Fitting a minibinder to a bacterial four-helix bundle protein

The site on this bacterial four-helix bundle protein mixes oily and aromatic side chains with serines, amides and positively charged arginines, spread over helices and loops. A binder has to cover the nonpolar surface while compensating any polar group that it takes away from water.

Target sequence: MNQKLFRFEDLAIWQTSIEVGDELYSIADTLEAKRLYRFAEQLRGAAMSISNNIAEGSGSASANEFRQFLNYARRSCYECANILVVVQRRNQIDENEKQRLFIDLANLSRKIYNFQQSIRI

Starting minibinder, 74 residues: RLELSDEEFDKLDLGELEKEVDEAVDERRAEYAARLGISSDDVLDADYLDFDELDELLDEVFDDFIEELRRRRR

All structures and effects on binding here are a prediction model's presumably reasonable guesses, not measurements. Each round mutates the running best, initially the starting design, and its mutations are carried forward only if the variant ranks higher. Residues belong to the binder unless marked as the target's.

1. Phe9→Thr, in the first helix, is predicted to bind more weakly. The phenylalanine lies against target Ala61, Ser62, Ala63 and Phe66, while its backbone hydrogen-bonds to target Arg7. Threonine keeps that bond but no longer reaches target Ala61 or Phe66. A small, partly polar side chain probably covers this patch poorly.

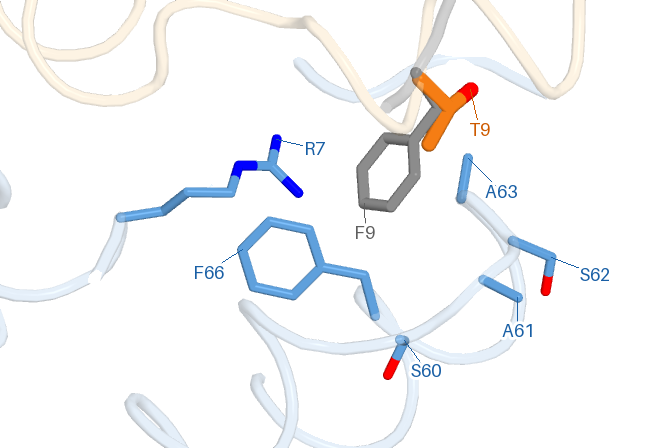
Phe9→Thr near target Arg7, Ala61 and Phe66, with the old side chain gray, the new one orange and target residues blue. Only one of the repeated predictions is pictured each time, with dashes for its possible hydrogen bonds; the text counts only contacts that most of the models share.

2. Phe9→Leu leaves predicted affinity about the same, so phenylalanine stays. Leucine keeps and loses the same partners as threonine, so contacts alone do not separate them. Its greater nonpolar bulk may be what matters, with an aromatic ring optional.

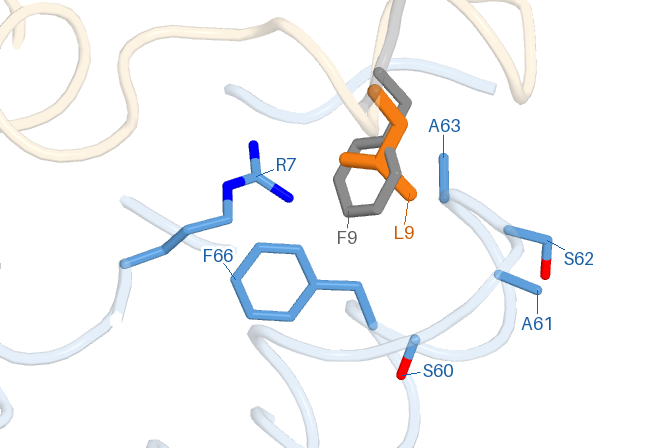
Phe9→Leu beside target Ser62, Ala63 and Phe66.

3. Glu18→Val, in the second helix, ranks lower. Glutamate rests against target Leu11, Ala12 and Phe115 and hydrogen-bonds to the backbone of target Ala12 and Ile13. The variant cannot be placed reliably, so its contacts are unknown. Valine's side chain cannot form hydrogen bonds, which plausibly explains the drop.

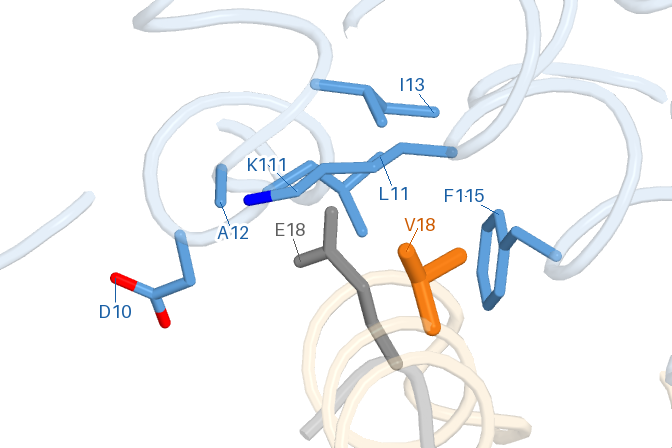
Glu18→Val, laid onto the earlier design's pose, near target Ala12, Ile13 and Phe115.

4. Leu4→Phe, in the opening loop, makes little difference to predicted binding and is not kept. Leucine only grazes target Ala63, whereas the ring settles against target Ala63 and Arg120. Meanwhile Leu14 loses touch with target Leu11, so gain and loss may cancel.

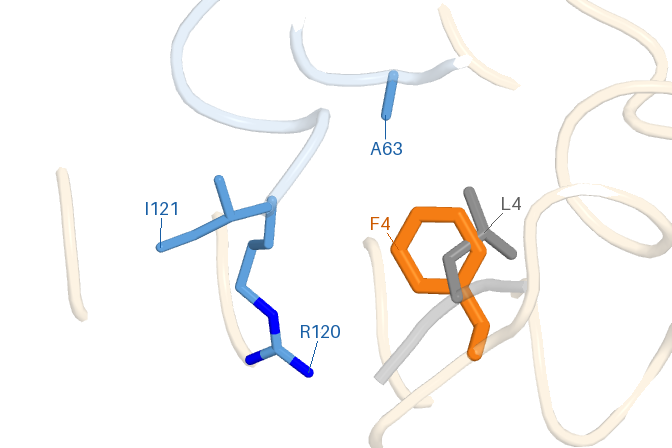
Leu4→Phe with target Ala63, Arg120 and Ile121.

5. Leu14→Glu with Leu54→Gln is expected to hurt. In the second helix, Glu14 gains a salt bridge to target Arg7 and a hydrogen bond to target Ser58, but gives up leucine's contact with target Phe115. In the third helix, position 54 trades contact with target Tyr113 for a hydrogen bond to target Asn114. The new bonds may not repay the cost of stripping water from polar groups, though neither mutation can be blamed alone.

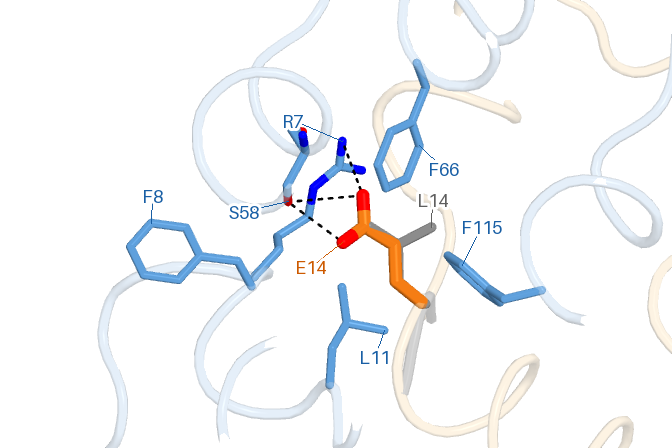
Leu14→Glu among target Arg7, Ser58, Phe66 and Phe115.

6. Glu3→Arg with Tyr48→Phe is predicted to bind more tightly and becomes the running best. Neither loop position touches the target consistently, before or after. Elsewhere Phe9 gains target Ser60, while Arg1, Leu14 and Leu58 draw back from target Arg120, Leu11 and Asn114, respectively. These shifts do not explain the gain or show which mutation produces it.

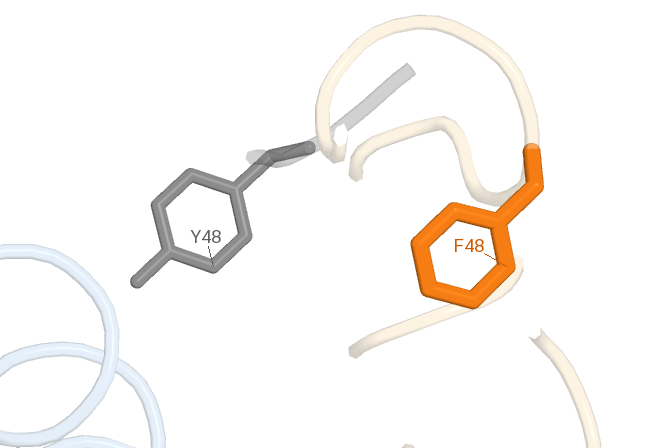
Tyr48→Phe, with the old binder laid onto the new pose and no target residue near enough to draw.

7. Leu14→Trp lowers predicted affinity. Tryptophan meets the same target residues as leucine: Arg7, Ser58, Phe66 and Phe115. However, Asp6 loses target Ser62 and Phe9 loses target Ser60, suggesting that the bulky ring nudges the first helix away from that target loop.

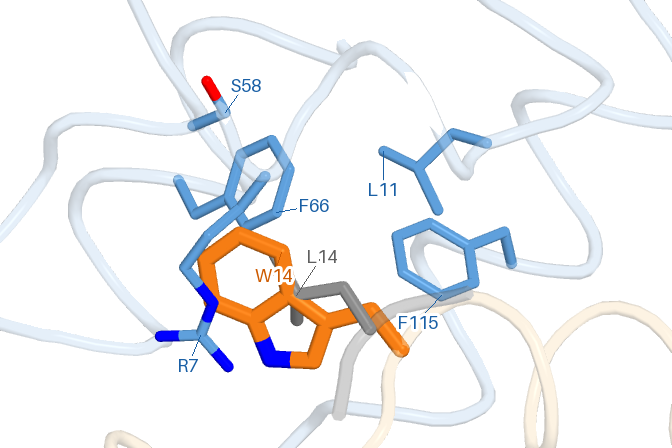
Leu14→Trp amid target Arg7, Ser58, Phe66 and Phe115.

8. Asp13→Glu ranks about level and is set aside. This loop position keeps its charge and has no lasting target contact at either length. Nearby, Leu14 regains target Leu11 as Asp6 loses target Ser62.

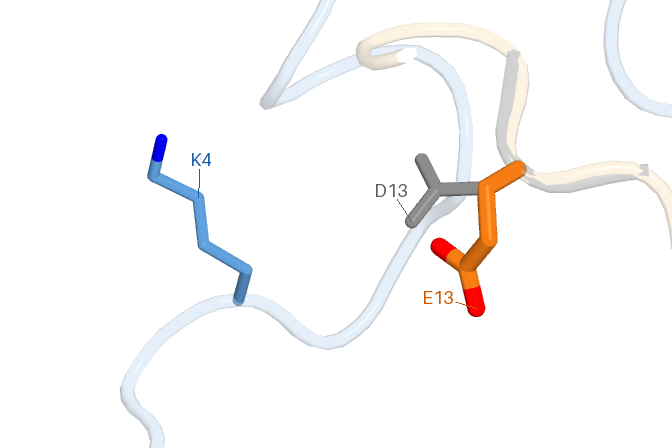
Asp13→Glu with target Lys4.

9. With Leu4→Ile and Leu17→Gln, predicted binding is far weaker. Leu4 only skims target Ala63 and Arg120, whereas Leu17, in the second helix, sits against target Phe115. The variant has no dependable modelled arrangement. Putting a polar amide beside that aromatic ring is the likelier cause, but the pairing leaves this unproven.

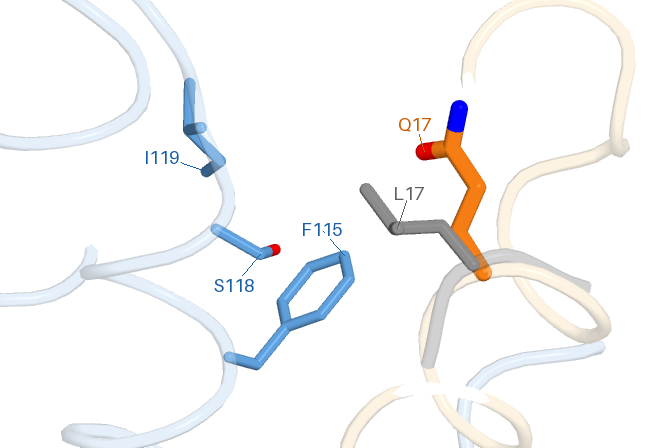
Leu17→Gln near target Phe115, Ser118 and Ile119.

10. Leu54→Phe with Asp59→Pro, both in the third helix, ranks lower. Position 54 shifts from target Tyr113 to target Asn114, and proline still touches target Arg120 but cannot keep aspartate's salt bridge. Leu14, Leu58 and Phe62 gain contacts without rescuing the design. The lost bridge, proline's tendency to disrupt helices, or the shift at 54 could each contribute.

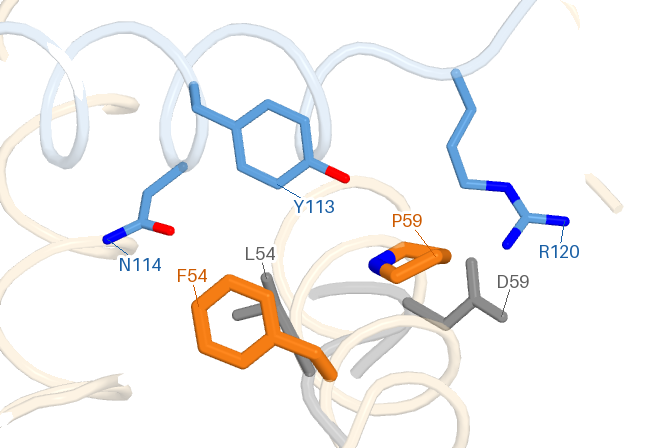
Leu54→Phe and Asp59→Pro with target Tyr113, Asn114 and Arg120.

11. Arg3→Glu with Phe62→His leaves predicted binding essentially unchanged, and neither is adopted. Position 3 still has no stable target partner. In the third helix, histidine exchanges phenylalanine's contact with target Arg120 for a hydrogen bond to the backbone of target Ser118. Arg1 gains bonds to the backbone of target Gln117 and Arg120, while Leu58 loses target Ser118. Arg3 may be dispensable, unless His62 masks its loss.

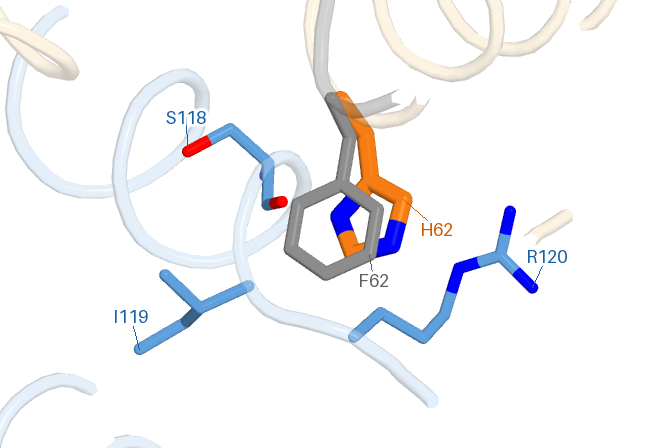
Phe62→His beside target Ser118, Ile119 and Arg120.

12. Leu12→Ala with Gly15→Ala raises predicted affinity, and both join the running best. Loop position 12 still bonds to target Arg7 through its backbone, which needs no large side chain. Where Gly15 hardly reaches the target, Ala15 rests on target Asp10, and alanine also favors a helix more than glycine does. Other contacts shift too: Leu2 gains a backbone bond to target Arg120, Asp55 loses its salt bridge there, and Leu14 leaves target Phe115. A steadier second helix is plausible, but the credit belongs to the pair.

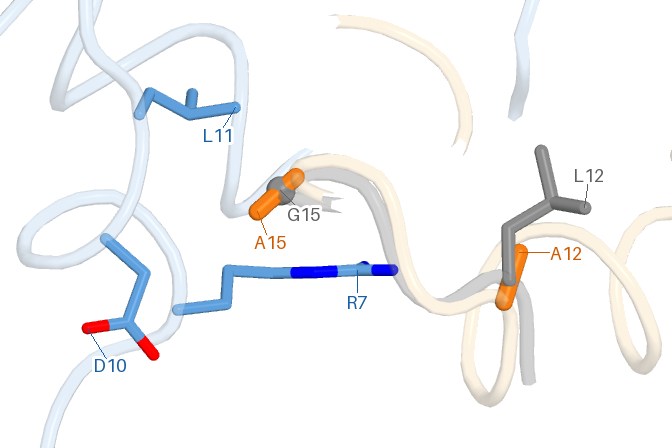
Gly15→Ala and Leu12→Ala with target Arg7, Asp10 and Leu11.

13. Ala15→Trp with Asp22→Gly ranks about the same, so the running best stands. Tryptophan touches target Asp10 just as alanine does, finding no new partner for its bulk. Farther along the second helix, glycine gives up a faint contact with target Lys111, and elsewhere Leu58 loses target Asn114.

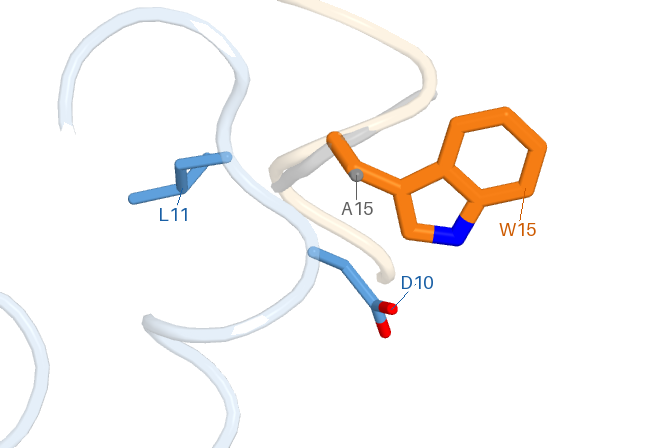
Ala15→Trp next to target Asp10 and Leu11.

14. Lys11→Asn, in the first helix, is expected neither to help nor to hurt, and is dropped. Both side chains merely brush target Arg7. Target Arg120 gains a salt bridge with Asp55 while losing its bonds to Leu2 and Asp63, apparently an even exchange.

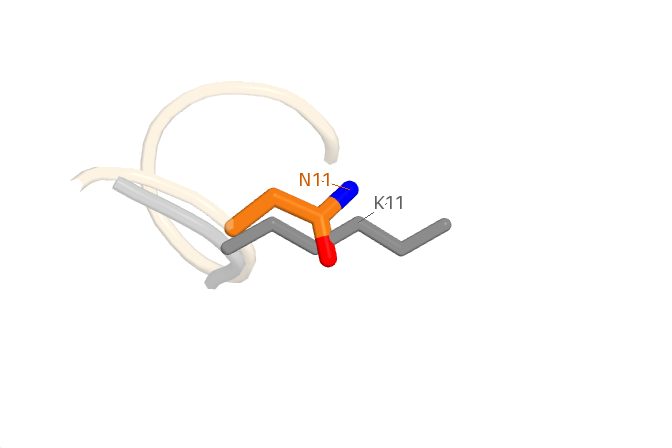
Lys11→Asn, with no target residue close enough to show.

15. After Asp10→Trp, also in the first helix, predicted affinity holds steady, so aspartate remains. Its backbone hydrogen bond to target Arg7 gives way in the variant to glancing contacts with target Arg7 and Ser60, and Asp45 loses its salt bridge to target Arg110. The contacts do not explain why these losses are tolerated.

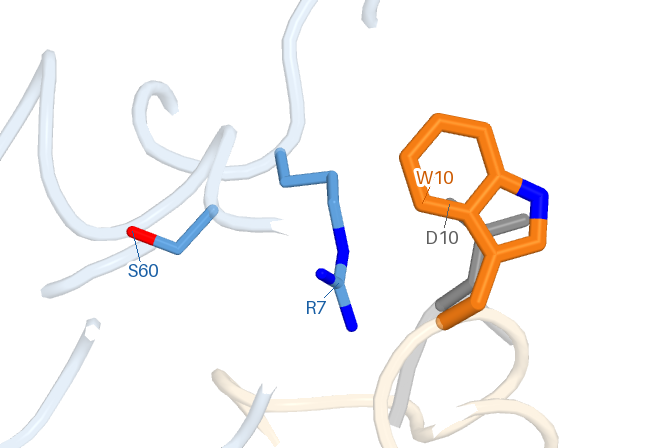
Asp10→Trp near target Arg7 and Ser60.

16. Asp10→Ala with Asp22→Asn ranks level with the running best and is not carried forward. Alanine also lacks the backbone bond to target Arg7, position 22 stays at the fringe of target Lys111, and Leu54 gains target Asn114. Neither acidic side chain appears essential.

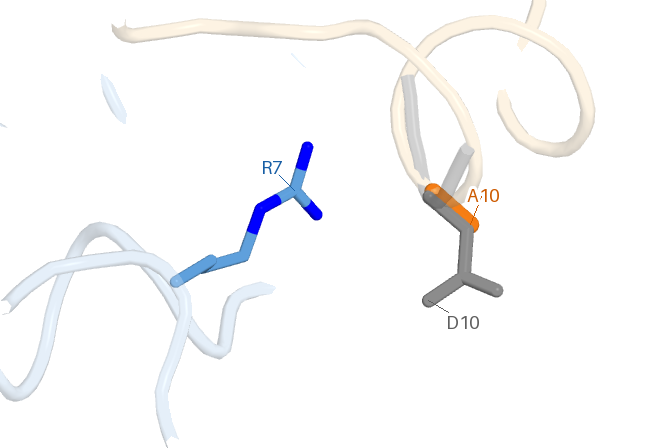
Asp10→Ala beside target Arg7.

17. Leu14→Asp with Val25→Ser, both in the second helix, is predicted to bind far more weakly. Leucine's close fit against target Arg7 and Phe66 is replaced by a salt bridge to that arginine. Serine turns a marginal contact with target Asn114 into a hydrogen bond. Meanwhile binder Ala12 loses its backbone bond to target Arg7, and Phe9 loses target Ser60. As in round 5, charge seems a poor substitute for nonpolar contact at 14, although Ser25 may share the blame.

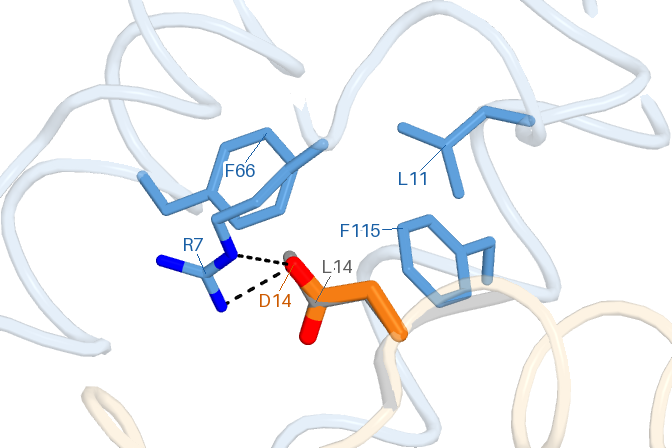
Leu14→Asp among target Arg7, Leu11, Phe66 and Phe115.

18. Asp10→Lys gives stronger predicted binding and becomes the running best. The backbone bond to target Arg7 goes, and lysine lies against target Ala61. The backbones of Leu4 and Asp55 now bond to target Arg120 as Arg1 and Leu2 loosen from it, and Leu17 reaches target Ser118. Tryptophan and alanine also remove the negative charge without a gain, so lysine's flexible reach or positive charge probably matters.

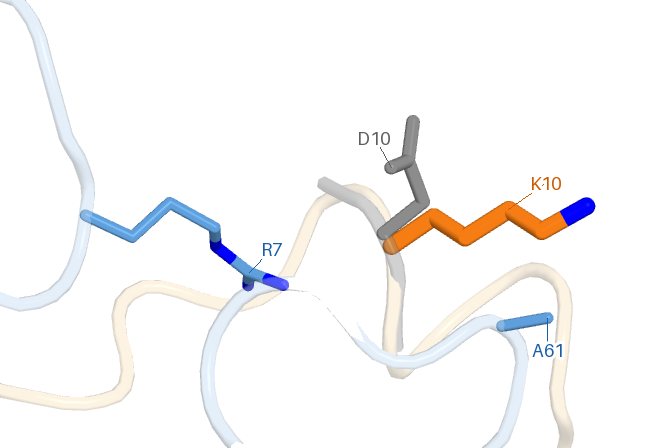
Asp10→Lys with target Arg7 and Ala61.

19. Leu2→Gln with Leu14→Asp ranks far lower. Leu2, in the opening loop, has only slight contact with target Arg120, while Leu14 nestles against target Arg7 and Phe66. No trustworthy placement emerges for the variant. Aspartate at 14 again accompanies a large drop, making it the main suspect, though it is never tried alone.

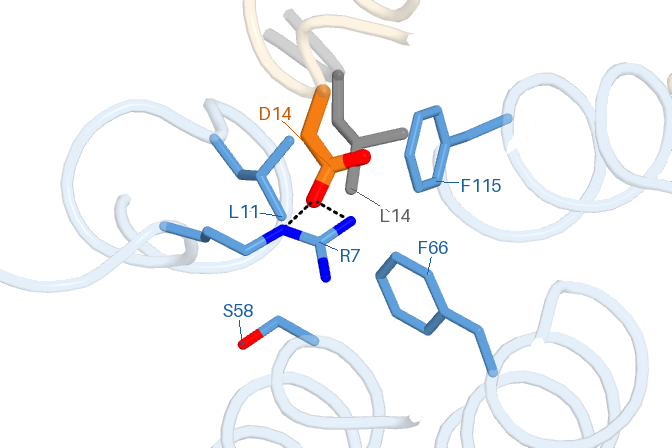
Leu14→Asp with target Arg7, Ser58, Phe66 and Phe115.

The best design overall comes from round 18 and carries Glu3→Arg, Asp10→Lys, Leu12→Ala, Gly15→Ala and Tyr48→Phe. It ranks far higher than the start, and its interface is predicted with confidence.

Final sequence: RLRLSDEEFKKADLAELEKEVDEAVDERRAEYAARLGISSDDVLDADFLDFDELDELLDEVFDDFIEELRRRRR

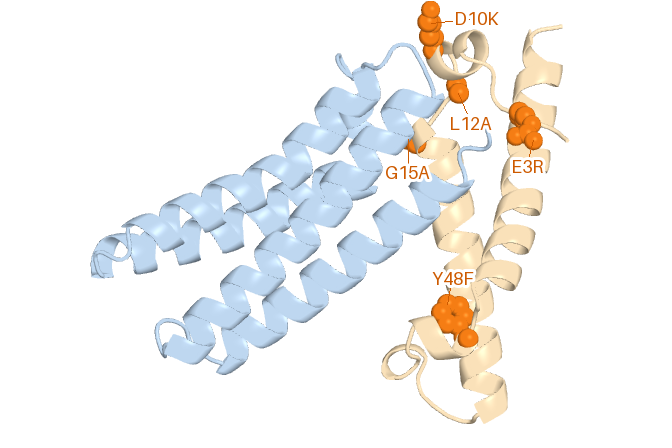
The final complex, with the target pale blue, the binder pale orange and side chains that differ from the start as orange spheres.

The predictions favor a binder that brings nonpolar side chains to target Phe66, Phe115 and their surroundings: phenylalanine or leucine at 9, leucine at 14 and probably leucine at 17. Beside these, they favor Glu18 bonding to the target backbone and Lys10 reaching target Ala61, while the backbone at 9 and 12 holds target Arg7. Alanines at 12 and 15 are favored as a pair, as are Arg3 and Phe48.

On the other side of the modelled interface, Phe51 and Leu54 cover target Tyr113, and Leu58 meets target Gln117 and Ser118. Asp45 pairs with target Arg110, and Asp55 and Asp59 with target Arg120, though none of these positions is tested alone.

The predictions disfavor threonine at 9, tryptophan at 14 and valine at 18. With less certainty, because the mutations come in pairs, they also argue against acids at 14, glutamine at 17, replacing Leu54 and proline at 59. At this site, an added salt bridge or hydrogen bond is not expected to make up for losing a well-seated leucine.